This site poses a problem of mixed chemistry. The target, a PilZ domain-containing protein from Bacillaceae, offers acids, bases and greasy side chains within a small area, so a binder must match charge with opposite charge while still covering the apolar ground between. The binder is a nanobody. Each effect described here comes from a structure prediction model's score for the interface; structures and outcomes alike are computed, not measured, and whether any of these designs binds is unknown.

Target sequence: MRYKREEAFRFQFRTPLEATVKIIHLNRKKQETPSFPAAIMDISPNGTKFKSPMDIAIDENQYLMEISFNLDEKSIRMLGEPVWKKSVGSHSIYGFNGLEDEQTRCEIIQALKEYSKKLYHDLKTKQ

Starting nanobody: QVQLVESGGGLVRPGGSLRLSCAASGSGVDFSPMGWYRQAPGKQRELVARILLAGYAVYADSVKGRFTISRDNAKNAVYLQMNSLKPEDTAVYYCNAFERTEDQPEYWGQGTQVTVSS

In silico complex, binder last:
């Protein structure tokens, strides 16, 4: 059968995509903290890898977080949780899993398709 | 080796209830997300519910208000309380979980049959 386990569609940005992250809940308690900056290194409909100078204690605490970014002129918000962290110099790289709700997945897939088309056309035109 | 062990399936009349359980064993790490998928004969496997380590949950529209997912983080266990069962809920239900590590390995249970029939 051709339909074996498919790898998730995952897009790597040549230049990390500017984003903001907001902690919604900390240890199941609603938070009223300001957003902090992040940069998305790659994205799929199910999650992101992002870097940030913010150090988040993901092993000691349970976070519900929202990552917000603009892709193909669309504002997208992905609700989810950090799942791993690597400290690299003055910043950390985080693995982030979204909730995989169908509306958000479809939104991301469509935006990535349009973004990729425009990026390819721009590169082709400037050569 | 990580194993996901499901239990709680069975035969029930329409309007009845069942509670599914799944526990992850064989790993020293947390799991998130964890959830349940189902597959009816001749249909694609579909998400029923997912829950994060922090307790936030998402449900398929077809089960919203009738099913409740919960988890016990100390046991790496996830539960699905299924109320007001309908014949359309008849399926094999699969536990699904991801390790909270960089590679985020994905695991599936063997499945447990739920049959809703008169």
């Amino acid at each position: 059968m051709r339909y074996k386990r498919e790898e998730a569609f995952r897009f790597q940005f040549r230049t990390p995509l500017e984003a903001t992250v907001k902690i919604i809940h900390l240890n199941r308690k609603k938070q009223e903290t300001p957003s902090f900056p992040a940069a998305i290194m790659d994205i799929s409909p199910n999650g992101t890898k992002f870097k940030s100078p913010m150090d988040i204690a993901i092993d000691e605490n349970q976070y519900l977080m929202e990552i917000s970014f603009n892709l193909d002129e669309k504002s997208i918000r992905m609700l989810g949780e950090p799942v791993w962290k690597k400290s690299v110099g003055s910043h950390s790289i985080y693995g982030f899993n979204g909730l995989e709700d169908e509306q958000t997945r479809c939104e991301i897939i469509q935006a990535l398709k349009e973004y990729s088309k425009k990026l390819y056309h721009d590169l082709k035109t400037k050569q | 080796q990580v194993q996901l062990v499901e239990s709680g399936g069975g035969l029930v009349r329409p309007g009845g209830s069942l509670r599914l359980s799944c526990a992850a064993s064989g790993s020293g790490v947390d799991f998130s997300p964890m959830g349940w998928y189902r597959q009816a004969p001749g249909k694609q496997r579909e998400l029923v519910a997912r829950i994060l380590l922090a307790g936030y949950a998402v449900y398929a529209d077809s089960v919203k208000g009738r099913f409740t997912i919960s988890r016990d983080n100390a046991k790496n266990a996830v539960y699905l309380q299924m109320n007001s069962l309908k014949p359309e809920d008849t399926a094999v239900y699969y536990c699904n979980a991801f390790e909270r590590t960089e590679d985020q390995p994905e695991y599936w249970g063997q499945g447990t049959q739920v049959t809703v029939s008169s």

Residues are numbered sequentially along each chain as shown. On the target, E81, V83, W84, K86, N97 and G98 lie in strands, as do K49 and L64, while I58, Q62, L99 and E100 lie in loops. In the starting model, binder CDR2 lay over L64, E81 and L99, with R50 paired to E100. CDR3 crossed V83 and W84, where R100 hydrogen-bonded to the target backbone and E102 formed a salt bridge with K86.

### Trial 1: L53->F and E106->D

L53, in CDR2, packed against target Q62, and its backbone hydrogen-bonded to E81. E106, in CDR3, made only marginal contact with target R5. The variant carried a larger aromatic at 53 and a shorter acid at 106.

The calculation neither favored nor disfavored this pair, and the parent sequence stayed as it was. F53 kept the backbone bond but lost Q62, D106 came to rest against E6, and the whole pose shifted. The extra bulk of phenylalanine probably brought little because it found no new partner.

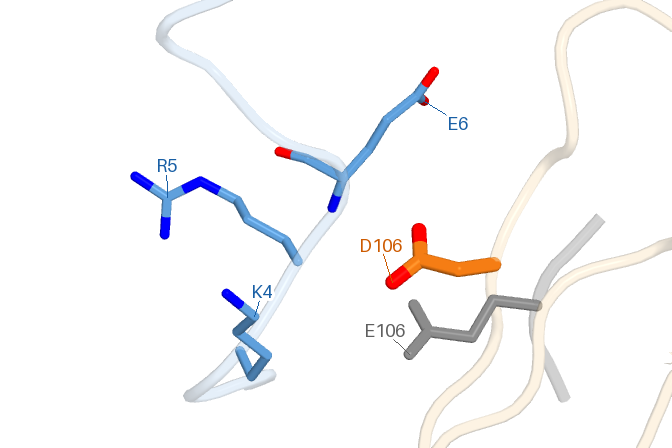
E106->D near target residues K4, R5 and E6, with the old side chain in gray, the new one in orange and the target in blue. In every panel, a dashed line is a polar contact in that particular model; some don't hold up in repeat predictions, and the text doesn't count them.

### Trial 2: P33->I, Y56->K and R100->K

P33 in CDR1 packed on target N97, and Y56 in CDR2 on L64. R100 in CDR3 lay against V83 and hydrogen-bonded to the backbone of I58 and P82. All three were changed together.

Again the calculation was indifferent, and nothing was carried forward. I33 made only slight contact with N97 and G98, while K56 reached both L64 and L99. K100 held on to V83 without the backbone bonds, and R50 lost its salt bridge with E100. Lysine keeps arginine's positive charge, which may be why the change at 100 was tolerated in this company.

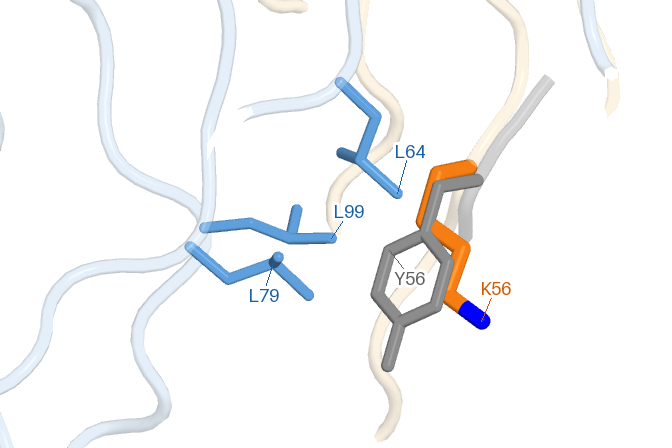
Y56->K beside target residues L64, L79 and L99.

### Trial 3: L52->F and R100->Y

L52, in CDR2, packed on target G80, E81 and L99. R100 had the V83 and backbone contacts already described. This variant placed an aromatic ring at each position.

It was disfavored by the calculation, and the parent sequence was kept. The model gave no dependable placement for either new side chain, so the contacts cannot explain the result. One plausible factor is that tyrosine lacks arginine's positive charge.

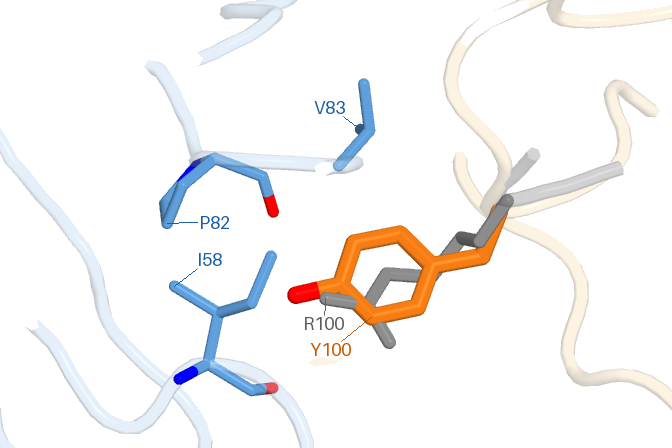
R100->Y, laid onto the pose of the earlier design, near target residues I58, P82 and V83.

### Trial 4: A54->Y and Q104->M

A54 in CDR2 was a small residue resting on target Q62. Q104 in CDR3 packed on V83 and W84 and hydrogen-bonded to N97. The edits brought in a bulky tyrosine and an apolar methionine.

This combination, too, was disfavored, leaving the parent sequence unchanged. No reliable pose emerged for Y54 or M104. Methionine has no amide with which to replace glutamine's bond to N97, a likely cost, though the share owed to Y54 is unknown.

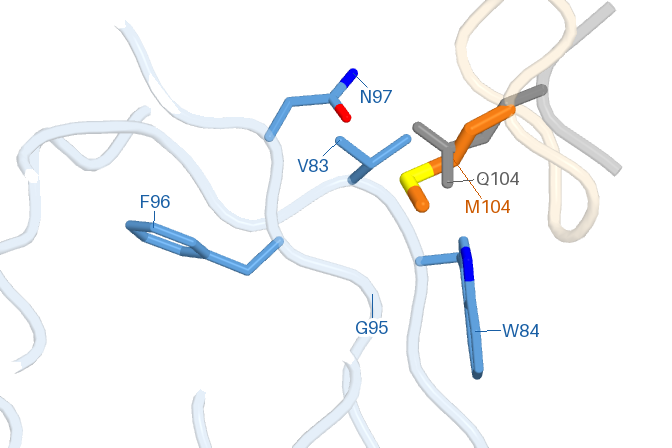
Q104->M near target residues V83, W84, G95, F96 and N97.

### Trial 5: P33->N and Q104->R

P33 still packed on target N97, and Q104 still touched V83, W84 and N97. The variant put a polar amide at 33 and a positive charge at 104.

The pair was favored by the calculation, and both edits were carried into the parent sequence. N33 kept N97 and added hydrogen bonds to E100 and to the backbone of G98. R104 kept its bond to N97 and formed a salt bridge with E100. A positive charge facing the acid E100 is the simplest reading, although the pose also shifted and the two edits were never separated.

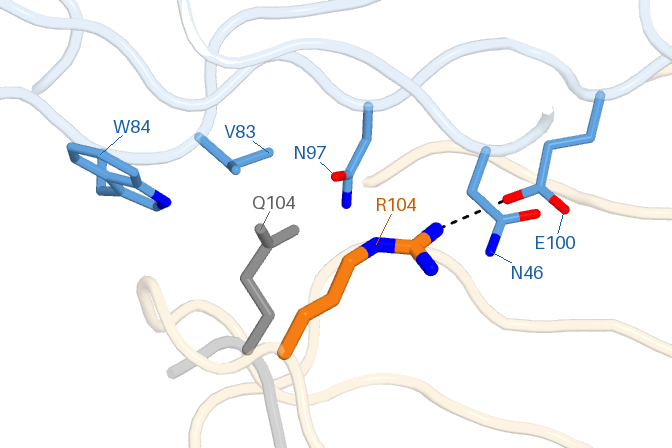
Q104->R near target residues N46, V83, W84, N97 and E100.

### Trial 6: Y56->L, E102->A and R104->D

In the new parent sequence, Y56 hydrogen-bonded to target H25 and packed on H25 and L64. E102 bridged K49 and K86 and lay on W84, while R104 held N97 and E100. The variant removed the acid at 102 and reversed the charge at 104.

The calculation strongly disfavored it, so the parent sequence stood. None of the three new side chains had a trustworthy placement. The loss probably reflects charge: A102 cannot pair with the lysines, and D104 would meet E100 with like charge.

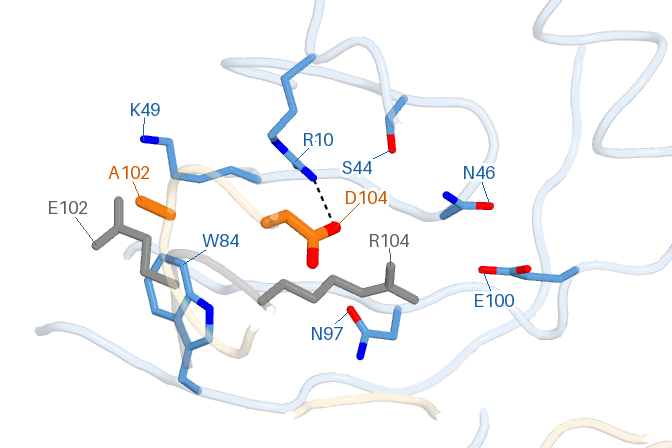
R104->D and E102->A near target residues R10, S44, N46, K49, W84, N97 and E100.

### Trial 7: R50->L and R100->V

R50, in CDR2, formed a salt bridge with target E100 and hydrogen-bonded to the backbone of L99 and E100. R100 packed on V83 and bonded to its backbone. Both arginines became apolar residues.

The outcome was strongly disfavored, and neither edit was kept. The new side chains were not confidently placed. Leucine and valine have neither charge nor side-chain hydrogen bonds to offer, which likely explains much of the drop, but the two losses cannot be weighed apart.

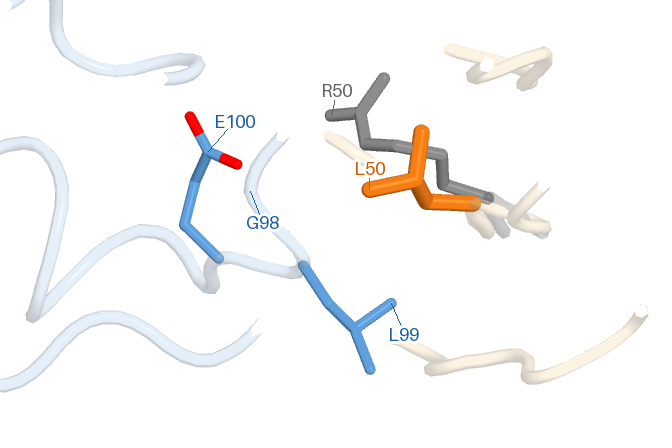
R50->L near target residues G98, L99 and E100.

### Trial 8: S32->N, V58->S and F98->M

S32 in CDR1 packed on target V83 and hydrogen-bonded to N97. V58 in CDR2 lightly touched L99 and D101, and F98 in CDR3 had no steady target contact.

The variant was disfavored, and the parent sequence remained in place. N32 kept its contacts and M98 gained N46, but S58 retained only a slight touch on L99. Elsewhere, N33 lost its bond to E100 and R50 its bonds to the backbone of L99 and E100. Those losses fit the result, though they do not show which edit was responsible.

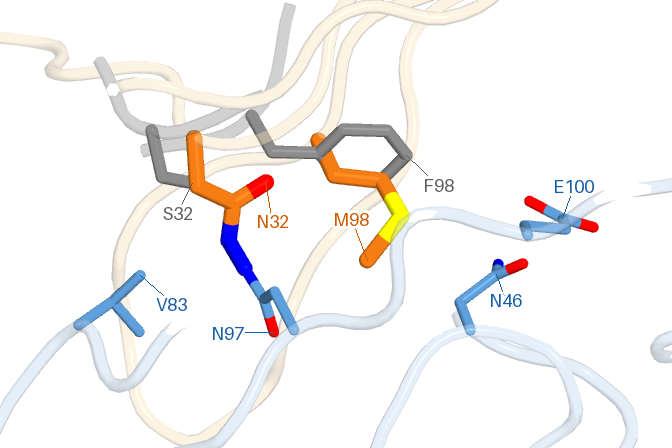
S32->N and F98->M near target residues N46, V83, N97 and E100.

### Trial 9: R100->L, E102->D and R104->L

These CDR3 edits replaced two arginines with leucine and shortened an acid. R100 had been on target V83, E102 on K49, K86 and W84, and R104 on N97 and E100.

Strong disfavor followed, and the parent sequence was retained. The model settled on no clear position for any of the three. Removing two positive charges, one of them paired with E100, is the likeliest cause; the part played by D102 is unresolved.

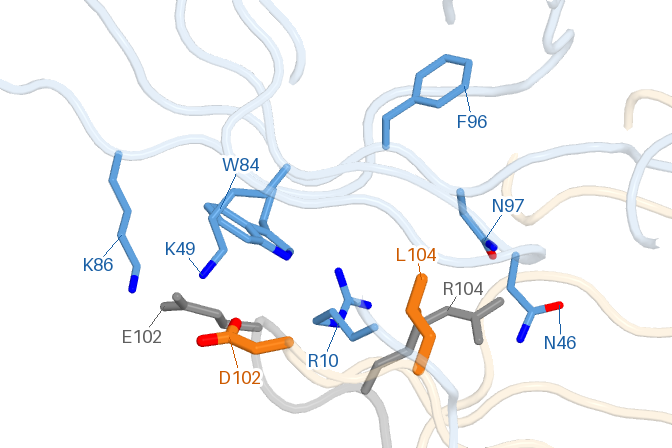
R104->L and E102->D near target residues R10, N46, K49, W84, K86, F96 and N97.

### Trial 10: L52->A and A54->S

L52 packed on target G80, E81 and L99. A54 rested on Q62, and its backbone hydrogen-bonded to R28 and E81.

The calculation came out heavily against this variant, and the parent sequence was unchanged. S54 kept every listed contact of A54, whereas A52 retained only L99. The smaller side chain probably left apolar surface uncovered, though N33 also lost N97 and E100.

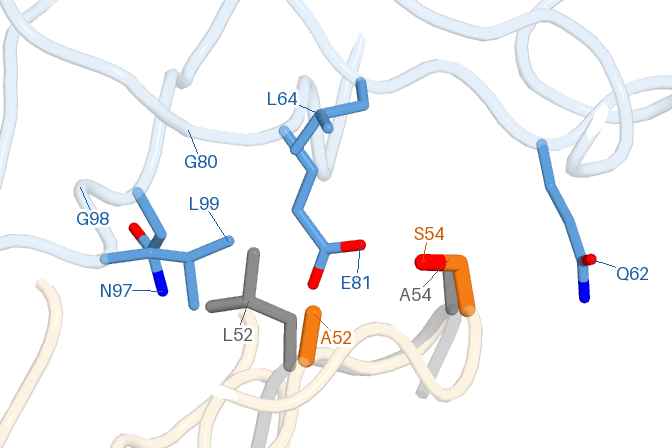
A54->S and L52->A near target residues Q62, L64, G80, E81, N97, G98 and L99.

### Trial 11: G55->F and Y56->N

G55, in CDR2, barely met target R28. Its neighbor Y56 bonded to H25 and packed on H25 and L64. The variant moved the aromatic ring from 56 to 55.

This was strongly disfavored, and the parent sequence carried on. F55 packed on R28, but N56 kept only L64, and N33 and R50 lost hydrogen bonds around L99 and E100. Asparagine is smaller than tyrosine and has no ring, so the new contact at R28 may not have repaid what was lost.

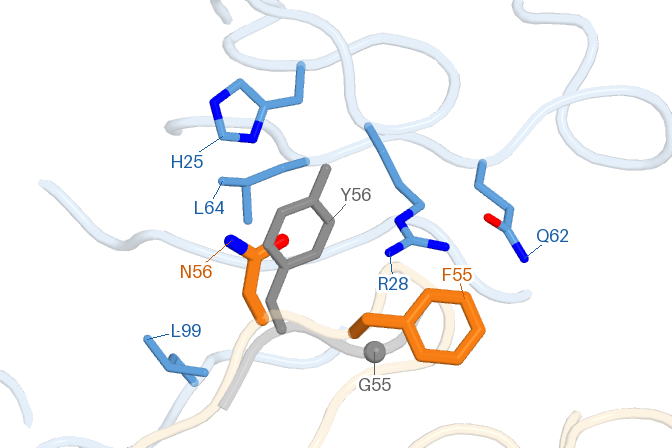
Y56->N and G55->F near target residues H25, R28, Q62, L64 and L99.

### Trial 12: N33->E, V58->F and E106->R

N33 hydrogen-bonded to target E100 and the backbone of G98. V58 had slight contact with L99 and D101, and E106 lay loosely near R2, K4, R5 and E6.

The set was disfavored, so no edit was adopted. F58 packed on L99, but R106 found no steady partner, and E33 sat close to E100. Two acids side by side should repel, a likely contributor, and R50 also lost its salt bridge with E100.

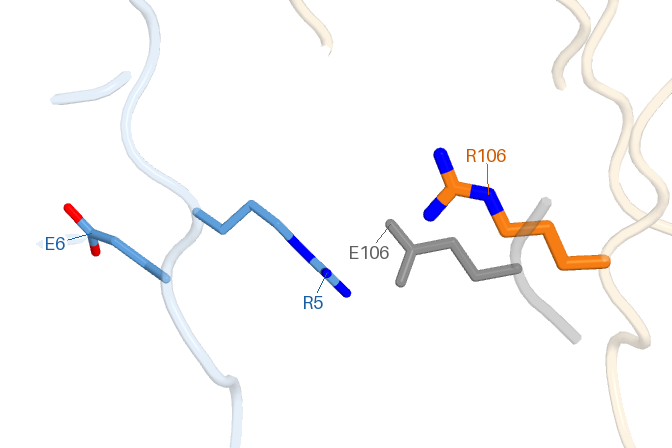
E106->R near target residues R5 and E6.

### Trial 13: L52->I and L53->I

L52 packed on target G80, E81 and L99, while the backbone of L53 hydrogen-bonded to E81. Both leucines were exchanged for isoleucine, an isomer of the same size.

The calculation favored the pair, and both isoleucines joined the parent sequence. I52 kept E81 and L99 but lost G80; I53 kept its backbone bond and now packed on E81. These small changes do not clearly account for the gain, particularly since R104 now lay near R5, a like charge.

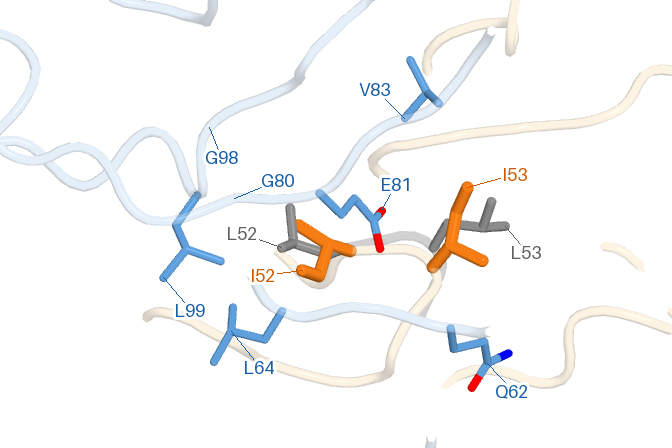
L52->I and L53->I near target residues Q62, L64, G80, E81, V83, G98 and L99.

### Trial 14: I52->F and V58->T

I52 packed on target E81 and L99, and V58 on L99 and D101. The variant enlarged the first side chain and made the second more polar.

It was strongly disfavored, and the parent sequence held. F52 still met E81 and L99, but T58 had no steady contact, and N33 lost its bonds to G98 and E100. Threonine's polarity suits apolar L99 less well than valine does, a possible part of the cause.

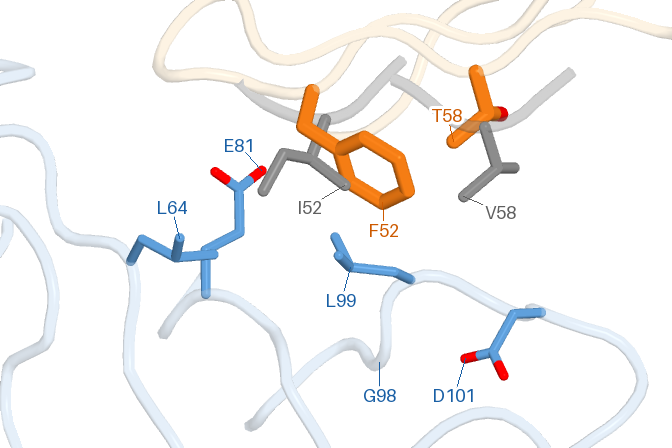
I52->F and V58->T near target residues L64, E81, G98, L99 and D101.

### Trial 15: F98->G and E102->D

F98 now packed on target R5, and E102 bridged K49 and K86 while lying on W84. One edit removed a side chain; the other shortened an acid.

Strongly disfavored as a pair, they were both dropped. G98 touched nothing steadily, and D102 kept K49 and W84 but lost K86. Aspartate's shorter reach may explain that lost bridge. R104 also lost its salt bridge with E100, so the blame cannot be assigned.

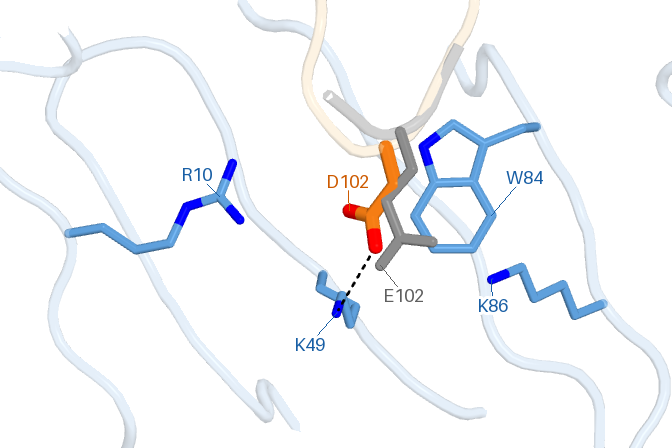
E102->D near target residues R10, K49, W84 and K86.

### Trial 16: N33->H, A57->P and P105->D

N33 hydrogen-bonded to target E100 and the backbone of G98. A57, in CDR2, had no steady contact, and P105, in CDR3, packed on R2.

The calculation favored this variant, and all three edits entered the parent sequence. H33 kept the G98 backbone bond and packed on E100, P57 still touched nothing, and D105 formed a salt bridge with R2. That new pairing of opposite charges is a plausible source of the gain, even though R50 gave up its salt bridge with E100.

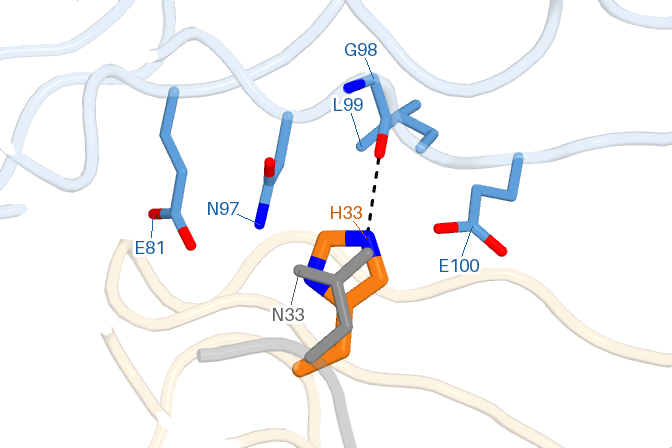
N33->H near target residues E81, N97, G98, L99 and E100.

### What this target wants from a binder

The overall best design was the one from trial 16, strongly favored over the starting nanobody. It combined H33, I52, I53, P57, R104 and D105.

Final sequence: QVQLVESGGGLVRPGGSLRLSCAASGSGVDFSHMGWYRQAPGKQRELVARIIIAGYPVYADSVKGRFTISRDNAKNAVYLQMNSLKPEDTAVYYCNAFERTEDRDEYWGQGTQVTVSS

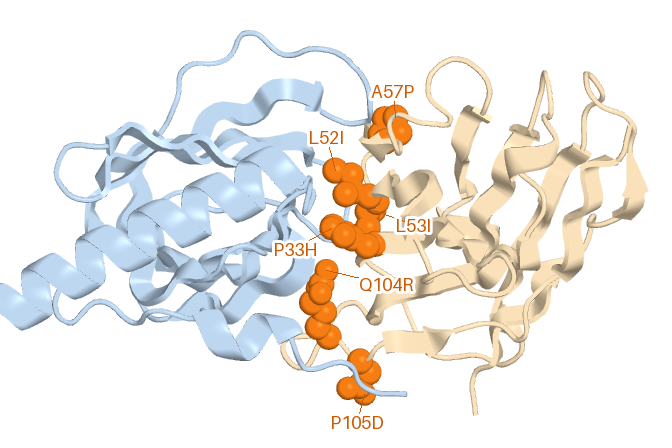
The whole final complex, with the target in pale blue, the binder in pale orange and the side chains that differ from the start as orange spheres.

Every trial changed at least two residues, so these lessons describe what the predictions favor, not proven single effects. In CDR3, they favor arginine at 104, facing E100; methionine, aspartate and leucine there all appeared in disfavored variants. Position 100 seems to need a positive charge beside V83: lysine was tolerated, while tyrosine, valine and leucine came with losses. Glutamate at 102 suits K49 and K86, and neither alanine nor the shorter aspartate fared well in combination. Aspartate at 105 is a promising match for R2.

In CDR2, position 52 calls for a mid-sized apolar side chain over E81 and L99. Isoleucine was favored alongside I53, whereas alanine and phenylalanine fell in disfavored sets. Valine at 58 is the safest choice against L99, since serine, phenylalanine and threonine all came with losses. R50 is worth keeping for its hydrogen bonds to the backbone of L99 and E100, even without a salt bridge. Tyrosine at 56 serves L64 well, though lysine was tolerated.

In CDR1, position 33 favors a polar side chain that can bond to the backbone of G98, as asparagine and histidine did. An acid there is best avoided, because E100 is close by. More broadly, the predictions favor opposite charges at E100, K49, K86 and R2, and compact apolar cover over L99.